Substitutions in a minibinder for a CinA C-terminal domain protein

The target was the competence/damage-inducible CinA C-terminal domain protein from Pseudomonadota.

Target sequence: MTPDTSDTALRGLAERLGEAARINHHMLVTAESCTGGWIAKTLTDIAGSSAWFGCGIVAYSYEAKQSLLSVRPQTLEQYGAVSRETVIEMVSGALANTGATIAVAVTGIAGPGGGTDDKPVGTVWIAWKRRGGYPMAEVFHFDGDREAVRRKTVAAALHAMQSLTG

Starting minibinder sequence: KKKKKKKKKKRERKLEELWDEVLGYMGIYQYLKENKDKDEEQFKSVIKRFEDAMKELEELYKEHGDKESERLYKKALKLYKKMR

Structure prediction before any mutation:
């Protein structure tokens, strides 16, 4: 049985997204924290992806989120890295700092540690945005171990970008 | 003249925002539908966000009656029927 987040399933999502981006003339950017570059890796597994994927930013530290994605220090101080406010600034910064037309950003707690009562392990904020458009964000509470949380994040991020290729 | 142009531009921006919202939550809905360990309350929440955006589109269409808001509302309704 092939799970929805298997390597085969993720490749299929990336293939469909890449084809849609190519046809509709989109250039994608990713801003990743908890997934460590896995969204970008999944996209770049597709031969010819340079035609529709230009940049992946892995911003694991507070300083990297600020310097690479223009996340404000006040946002990180007030809401933390795993928050609607931070992930919206991550996705907006990814578009502002690159020439891309569609962005996705993810930040979360993949575990096994790092959770709190308010933000348990598996909490992941995902934001997606079209250049010049409205940023959207959603919180997920993914089950499973660190790998499962990260895989589910990759799958959700690919789906979110697919919807914006329109 | 300037007031009328500003009001039209604000409405066009609102339509664009609502349409982006409809598209965005369709993608997340598809993810949740395909995954067996989905949170039932999150599933309901995503559907509600989509329904709220559709209602705002319908209100804009009824208030102003223009072809663009009607076209977008009909598209959103078609997508909603796919979601069920």
């Amino acid at each position: 049985m092939t799970p929805d987040t298997s390597d085969t399933a993720l490749r299929g999502l990336a293939e469909r997204l890449g084809e849609a981006a190519r046809i509709n003339h989109h250039m994608l950017v990713t801003a990743e924290s908890c997934t460590g570059g896995w969204i970008a890796k999944t996209l770049t597994d597709i031969a010819g992806s340079s035609a529709w994927f230009g940049c992946g930013i892995v911003a694991y530290s507070y300083e990297a989120k600020q310097s690479l994605l223009s996340v404000r220090p006040q946002t990180l101080e007030q809401y933390g890295a795993v928050s609607r406010e931070t992930v919206i600034e991550m996705v907006s910064g990814a578009l502002a700092n690159t020439g891309a037309t569609i962005a996705v950003a993810v930040t979360g707690i993949a575990g096994p540690g790092g959770g709190t009562d308010d933000k348990p392990v598996g909490t992941v904020w995902i934001a997606w945005k079209r250049r010049g458009g409205y940023p959207m964000a959603e919180v997920f509470h993914f089950d499973g171990d660190r790998e499962a949380v990260r895989r589910k994040t990759v799958a959700a991020a690919l789906h979110a970008m697919q919807s914006l290729t329109g | 003249k300037k007031k009328k142009k500003k009001k039209k531009k604000k409405r066009e921006r609102k339509l664009e925002e609502l349409w982006d919202e409809v598209l965005g939550y369709m993608g997340i809905y598809q993810y949740l539908k395909e995954n067996k360990d989905k949170d039932e309350e999150q599933f309901k929440s995503v559907i509600k966000r989509f329904e709220d955006a559709m209602k705002e589109l319908e209100e804009l269409y009824k208030e102003h009656g223009d072809k663009e808001s009607e076209r977008l509302y009909k598209k959103a309704l078609k997508l909603y029927k796919k979601m069920r």

All structures and binding effects described here were computed, not measured.

1. Consider G24L with Y31V, which greatly weakened predicted binding relative to the starting design. In the binder's first helix, G24 had lain close to target W128, M136 and S163, while Y31 had rested against target F140, F142, A155, A156 and H159. The variant could not be placed reliably on the target. Leucine may have crowded a close approach, and valine may have underfilled a broad hydrophobic patch, but their effects were not separated.

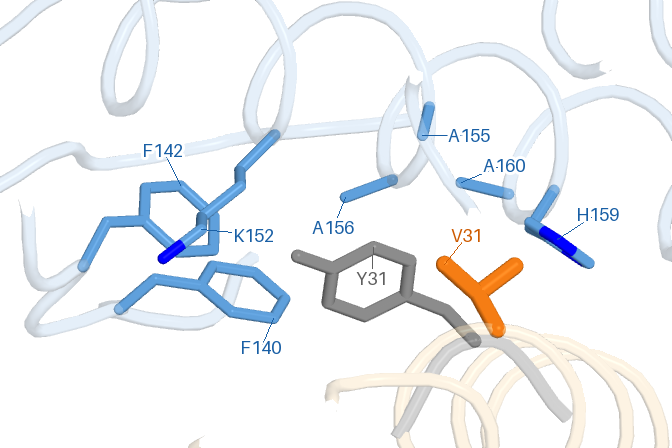
Y31V beside target F140, F142, A156 and H159, with the old side chain in gray, the new one in orange and target residues in blue. Here and below, any dashes link polar atoms that lie close in one sampled model; some don't hold up in repeat predictions, and the text doesn't count them.

2. Following E34I and N35G, predicted binding to the target was reduced. Binder E34, at the end of the first helix, had hydrogen-bonded to target H159, and N35, in the following loop, had made a backbone hydrogen bond with target D4. No dependable model of the complex emerged. Isoleucine has no polar side-chain group and glycine tends to loosen a loop, so either might have contributed.

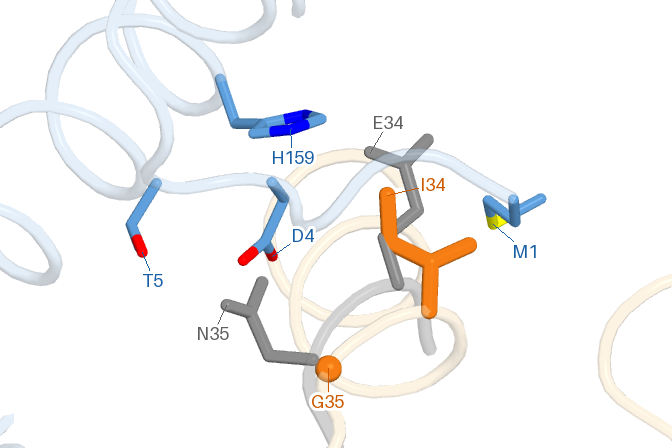
E34I and N35G with target M1, D4, T5 and H159.

3. With I28V and E34F, the modeled association seemed to deteriorate, and the binder's position became uncertain. Binder I28, in the first helix, had nestled against target W128, F140 and A160. Valine, one carbon smaller, may have filled that hydrophobic site less well. Phenylalanine also replaced the glutamate that had bonded to target H159, so the loss could not be assigned to one substitution.

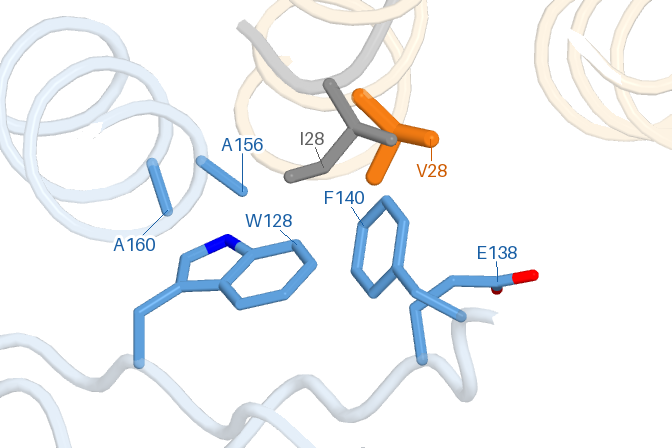
I28V with target W128, F140 and A160.

4. Modeling suggested that, upon L23Y, the binder roughly retained its affinity for the target. This first-helix position kept its hydrogen bond to target S163, as suits a bond made through the backbone. Binder G24 gained backbone hydrogen bonds to target W128 and S163, and binder Y25 met target M136, while binder E34 lost its bond to target H159. The rearrangement brought no clear advantage, and the starting design remained the best so far.

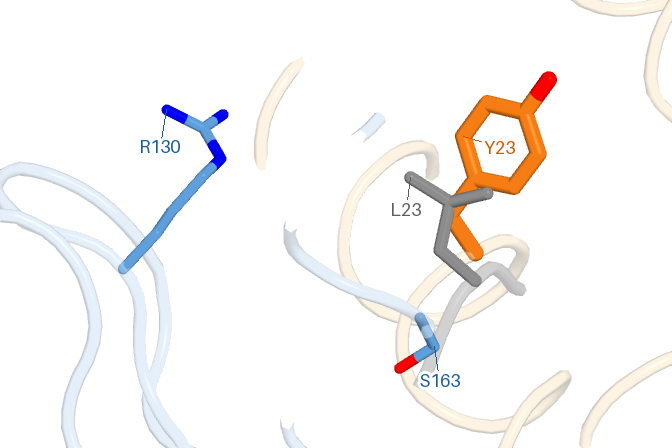
L23Y with target R130 and S163.

5. Consider G24Q with D37E, which made predicted binding much poorer and left no trustworthy binding arrangement. Binder D37, in the loop, had formed a salt bridge with target K152, and glutamate preserved the charge while lengthening its reach. Glutamine put a long side chain where binder G24 had approached target W128, M136 and S163. Both variants that enlarged G24 had fared very badly, suggesting little room there, although each carried another substitution.

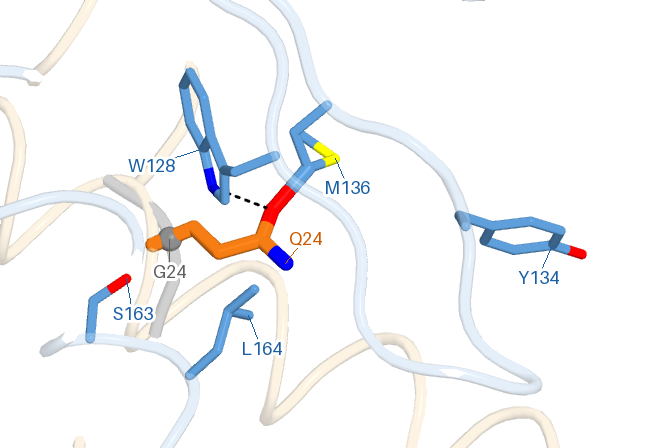
G24Q with target W128, M136 and S163.

6. Following L32Q and E34G, computed binding was weakened, and the complex could not be modeled with confidence. Binder L32, in the first helix, had made no persistent contact with the target, so its contacts offered no explanation. Glycine removed the side chain that had bonded to target H159 and may also have destabilized the helix end. As every replacement of binder E34 had come in a pair, its own importance remained unclear.

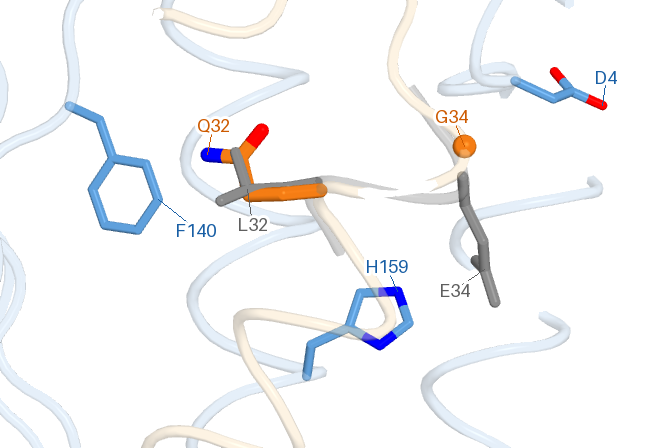
L32Q and E34G with target D4, F140 and H159.

7. With E21D, the predicted association seemed to worsen, and no clear docking position was found. Binder E21, in the first helix, had only grazed target M136, hardly enough to explain the result. Aspartate holds its charge nearer the backbone and offers less nonpolar surface than glutamate, which may have made it a poorer neighbor for the methionine.

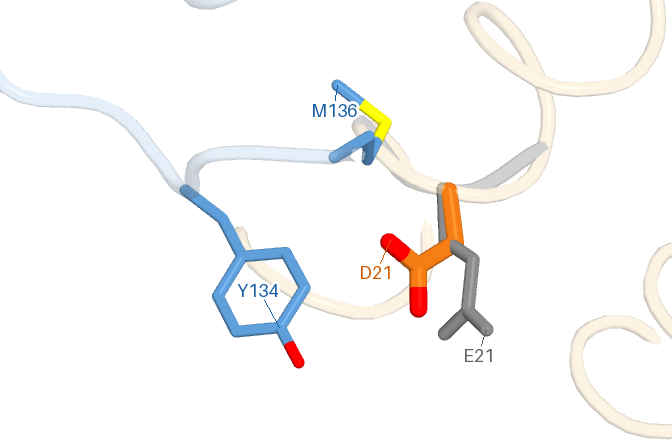
E21D with target Y134 and M136.

8. Modeling suggested that, upon D37E and Q42F, the binder lost affinity for the target. Binder Q42, in the second helix, had hydrogen-bonded to the backbone of target V139 and leaned against target F140, both in a strand. A phenylalanine side chain cannot make that bond, and the longer acid at binder position 37 may have suited target K152 less well. The variant's placement was too doubtful to test either idea.

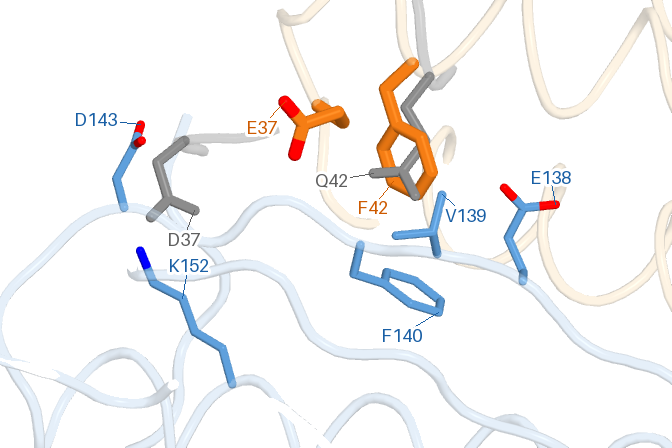
D37E and Q42F with target V139, F140 and K152.

9. Consider L23Y with Q42E, which sharply lowered predicted affinity and yielded no credible complex. Because L23Y alone had made little difference, Q42E was the likely cause. Glutamate is nearly the same shape as glutamine, but it cannot ordinarily donate a hydrogen bond, as the amide may have done to the backbone of target V139. It would also bring negative charge near target E138.

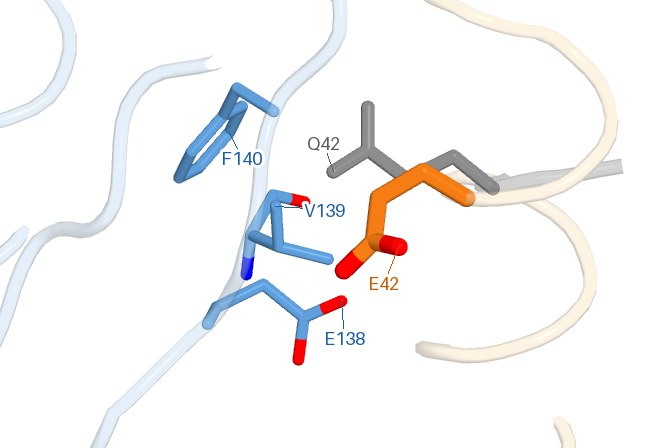
Q42E with target E138, V139 and F140.

10. Following E21P, predicted binding was essentially unaltered. Proline lay against target Y134 and M136, where glutamate had only brushed M136. Binder Y25 and V46 gained contacts with target M136 and E138, respectively. However, binder E17 left target Y134, and binder L23 and E34 lost their hydrogen bonds to target S163 and H159. These gains and losses may have offset one another, and the substitution was not kept.

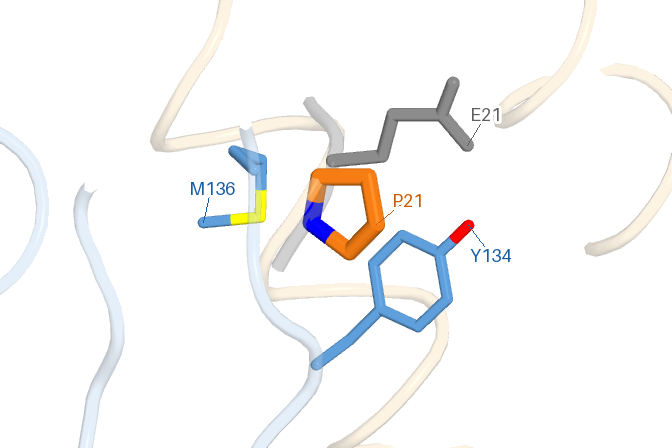
E21P with target Y134 and M136.

11. With E17K and Y31F, the modeled association seemed to improve greatly, and this variant became the best design so far. In the first helix, K17 lay against target Y134 as glutamate had. F31 kept the tyrosine's contacts with target F140, F142, A155, A156 and H159, and binder Y25 gained contact with target M136. So similar an interface did not readily explain the gain. Removing a hydroxyl from a largely nonpolar site may have helped, as may a positive charge beside the ring of target Y134, but neither substitution was tested alone.

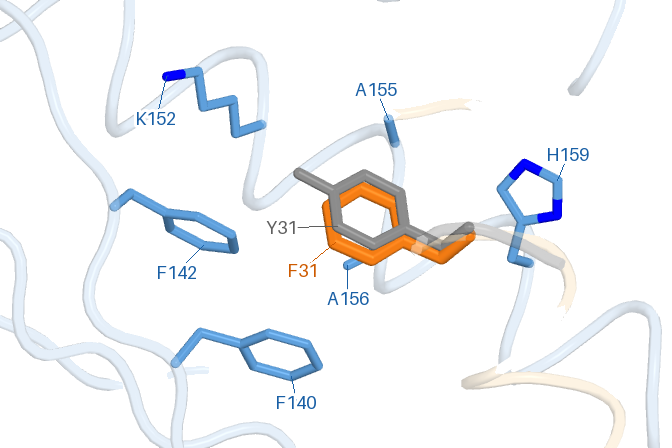
Y31F with target F140, F142, A155, A156 and H159.

12. Modeling suggested that, upon Q30S and K36P, the binder gained affinity over the design carrying E17K and Y31F. In the first helix, S30 settled against target H159, which glutamine had scarcely met. In the loop, P36 rested on target P3, where lysine had only skimmed P3 and D4. Binder L32 also came against target F140. A smaller side chain and a stiffer loop may together have allowed a closer fit, and both substitutions were carried forward.

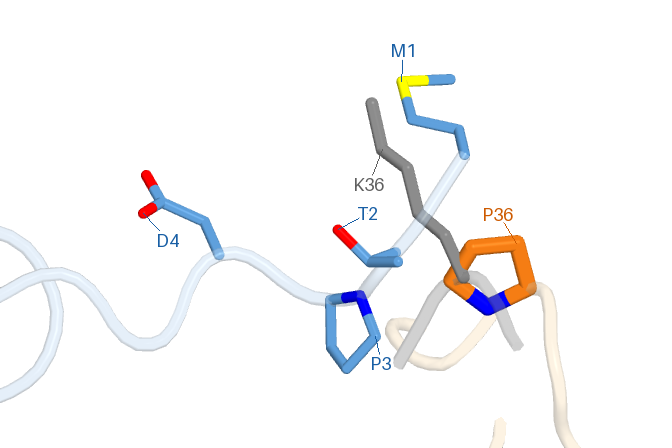
K36P with target T2, P3 and D4.

13. Consider R13K with E21M, which left predicted binding about the same. Binder position 13, in the first helix, had no lasting target contact with either basic residue. M21 kept the contact with target M136 that glutamate made in the best design so far, and also reached target Y134. As with proline, extra nonpolar contact here brought no evident benefit, and neither substitution was retained.

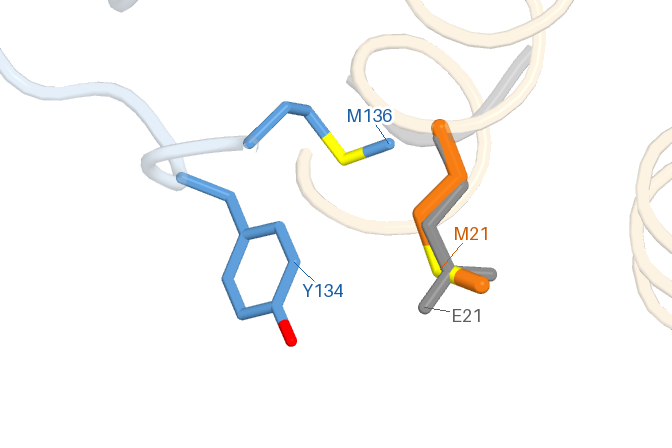
E21M with target Y134 and M136.

14. Following L23K and M26A, predicted binding was diminished. In the best design so far, binder L23 lay against target R130 and L164 and made a backbone hydrogen bond to target S163. Lysine lost these contacts and put a positive charge near target R130, a plausible source of repulsion. Alanine gave up the faint contact of first-helix M26 with target S163. Binder D20 gained packing against target R130, but binder S30 parted from target H159.

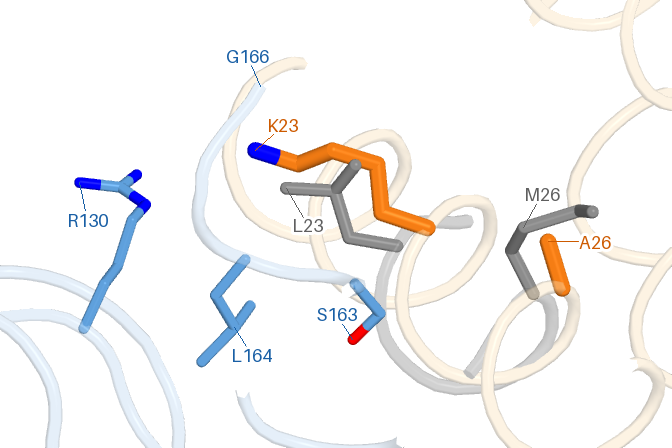
L23K and M26A with target R130, S163 and L164.

15. With L23M and R49M, the computed association seemed to weaken. M23 kept the backbone hydrogen bond and lay against target S163, but no longer against target R130 and L164. In the second helix, M49 lost the salt bridge that arginine had made with target E138. Binder I28 and S30 also drew away from target E138 and H159, respectively, although binder D20 gained packing against target R130. The missing charge pair was a plausible cause, but it was not isolated.

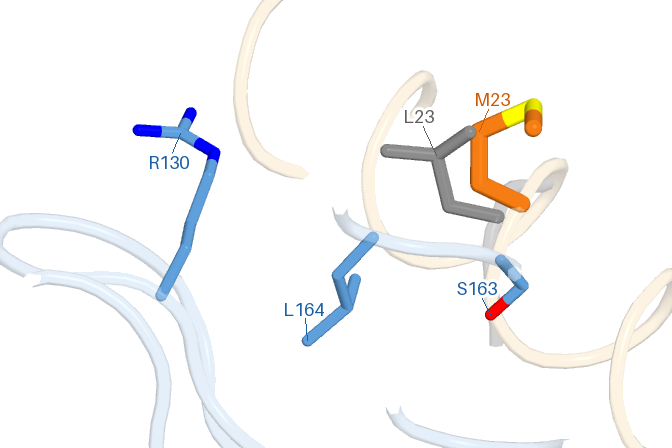
L23M with target R130, S163 and L164.

16. Modeling suggested that, upon Q42Y and V46N, the binder lost much of its affinity, and its orientation on the target was unresolved. Binder Q42 had by then been hydrogen-bonding to target E138 as well as the V139 backbone, while lying against F140. Binder V46, in the same helix, had no consistent target contact. Phenylalanine, glutamate and tyrosine at position 42 had all accompanied losses, suggesting that the strand favored a slim, neutral amide, though V46N may have contributed here.

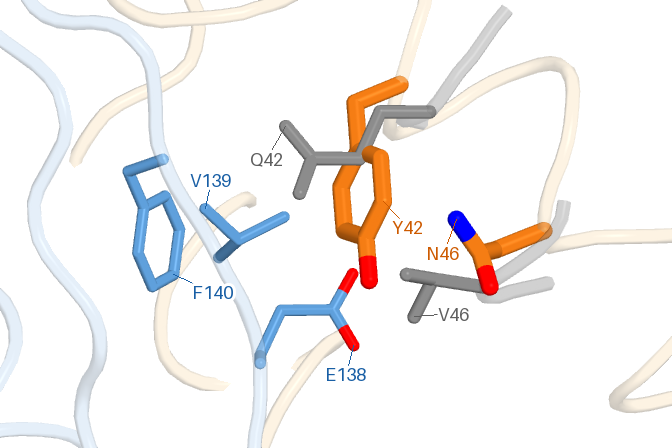
Q42Y and V46N with target E138, V139 and F140.

17. Consider F31V, which on its own greatly worsened predicted binding. Valine still reached target F140 and A156, but lost the ring's contacts with target F142, A155 and H159. Elsewhere, binder E21 separated from target M136, and binder S30 and E34 from target H159. The pattern suggested that a large ring both filled this patch and steadied neighboring contacts, consistent with the earlier variant containing Y31V.

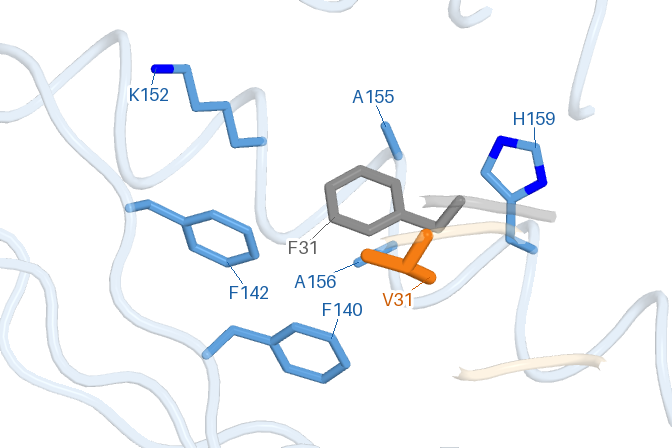
F31V with target F140, F142, A155, A156 and H159.

18. Following N35L, predicted binding was enhanced, and the substitution was kept. In the best design so far, this loop asparagine had only lightly met target P3. Leucine instead lay against target F142 and K152, probably extending the hydrophobic patch around binder F31, since the stem of a lysine is itself nonpolar. Binder P36 left target P3, and the hydrogen bond between binder E34 and target H159 disappeared, so neither contact seemed essential.

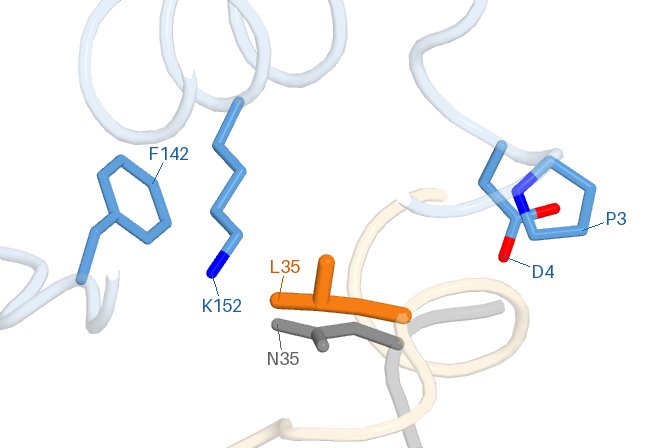
N35L with target P3, D4, F142 and K152.

The best design overall carried E17K, Q30S, Y31F, N35L and K36P. It was predicted to bind far better than the starting design, and its interface was modeled with confidence.

Final minibinder sequence: KKKKKKKKKKRERKLEKLWDEVLGYMGIYSFLKELPDKDEEQFKSVIKRFEDAMKELEELYKEHGDKESERLYKKALKLYKKMR

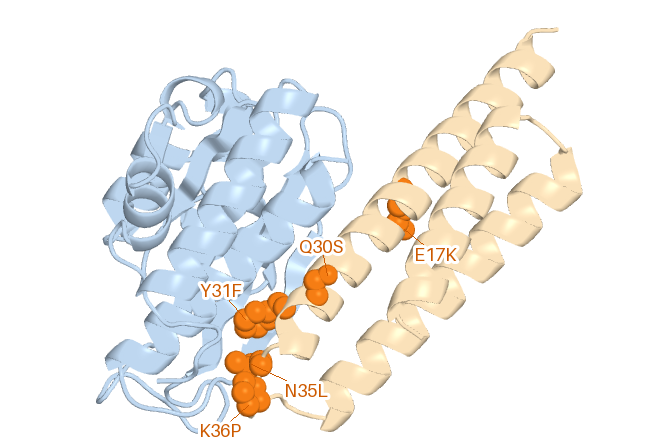
The whole final complex, with the target in pale blue, the binder in pale orange and side chains that differ from the start as orange spheres.

For this target, the predictions favored a hydrophobic center on the binder. It consisted of an aromatic ring at position 31 against target F140, F142, A155, A156 and H159, isoleucine at 28 against target W128 and F140, and leucines at 32 and 35 against target F140 and F142, respectively. Phenylalanine at 31 with lysine at 17 gave the largest gain, and serine at 30 with proline at 36 added to it, though credit within each pair remained undivided.

Around this center, the favored design kept glutamine at binder position 42 for the target strand, glycine at 24 for close approach and leucine at 23 beside target S163 and L164. Binder D20, D37 and R49 formed salt bridges with target R130, K152 and E138, respectively, although their individual contributions were not established.

The predictions most clearly disfavored valine at binder position 31, aspartate at 21 and glutamate at 42. On the less certain evidence of paired substitutions, they also argued against enlarging position 24, shortening 28, or placing an aromatic ring at 42, a positive charge at 23 or an uncharged side chain at 49.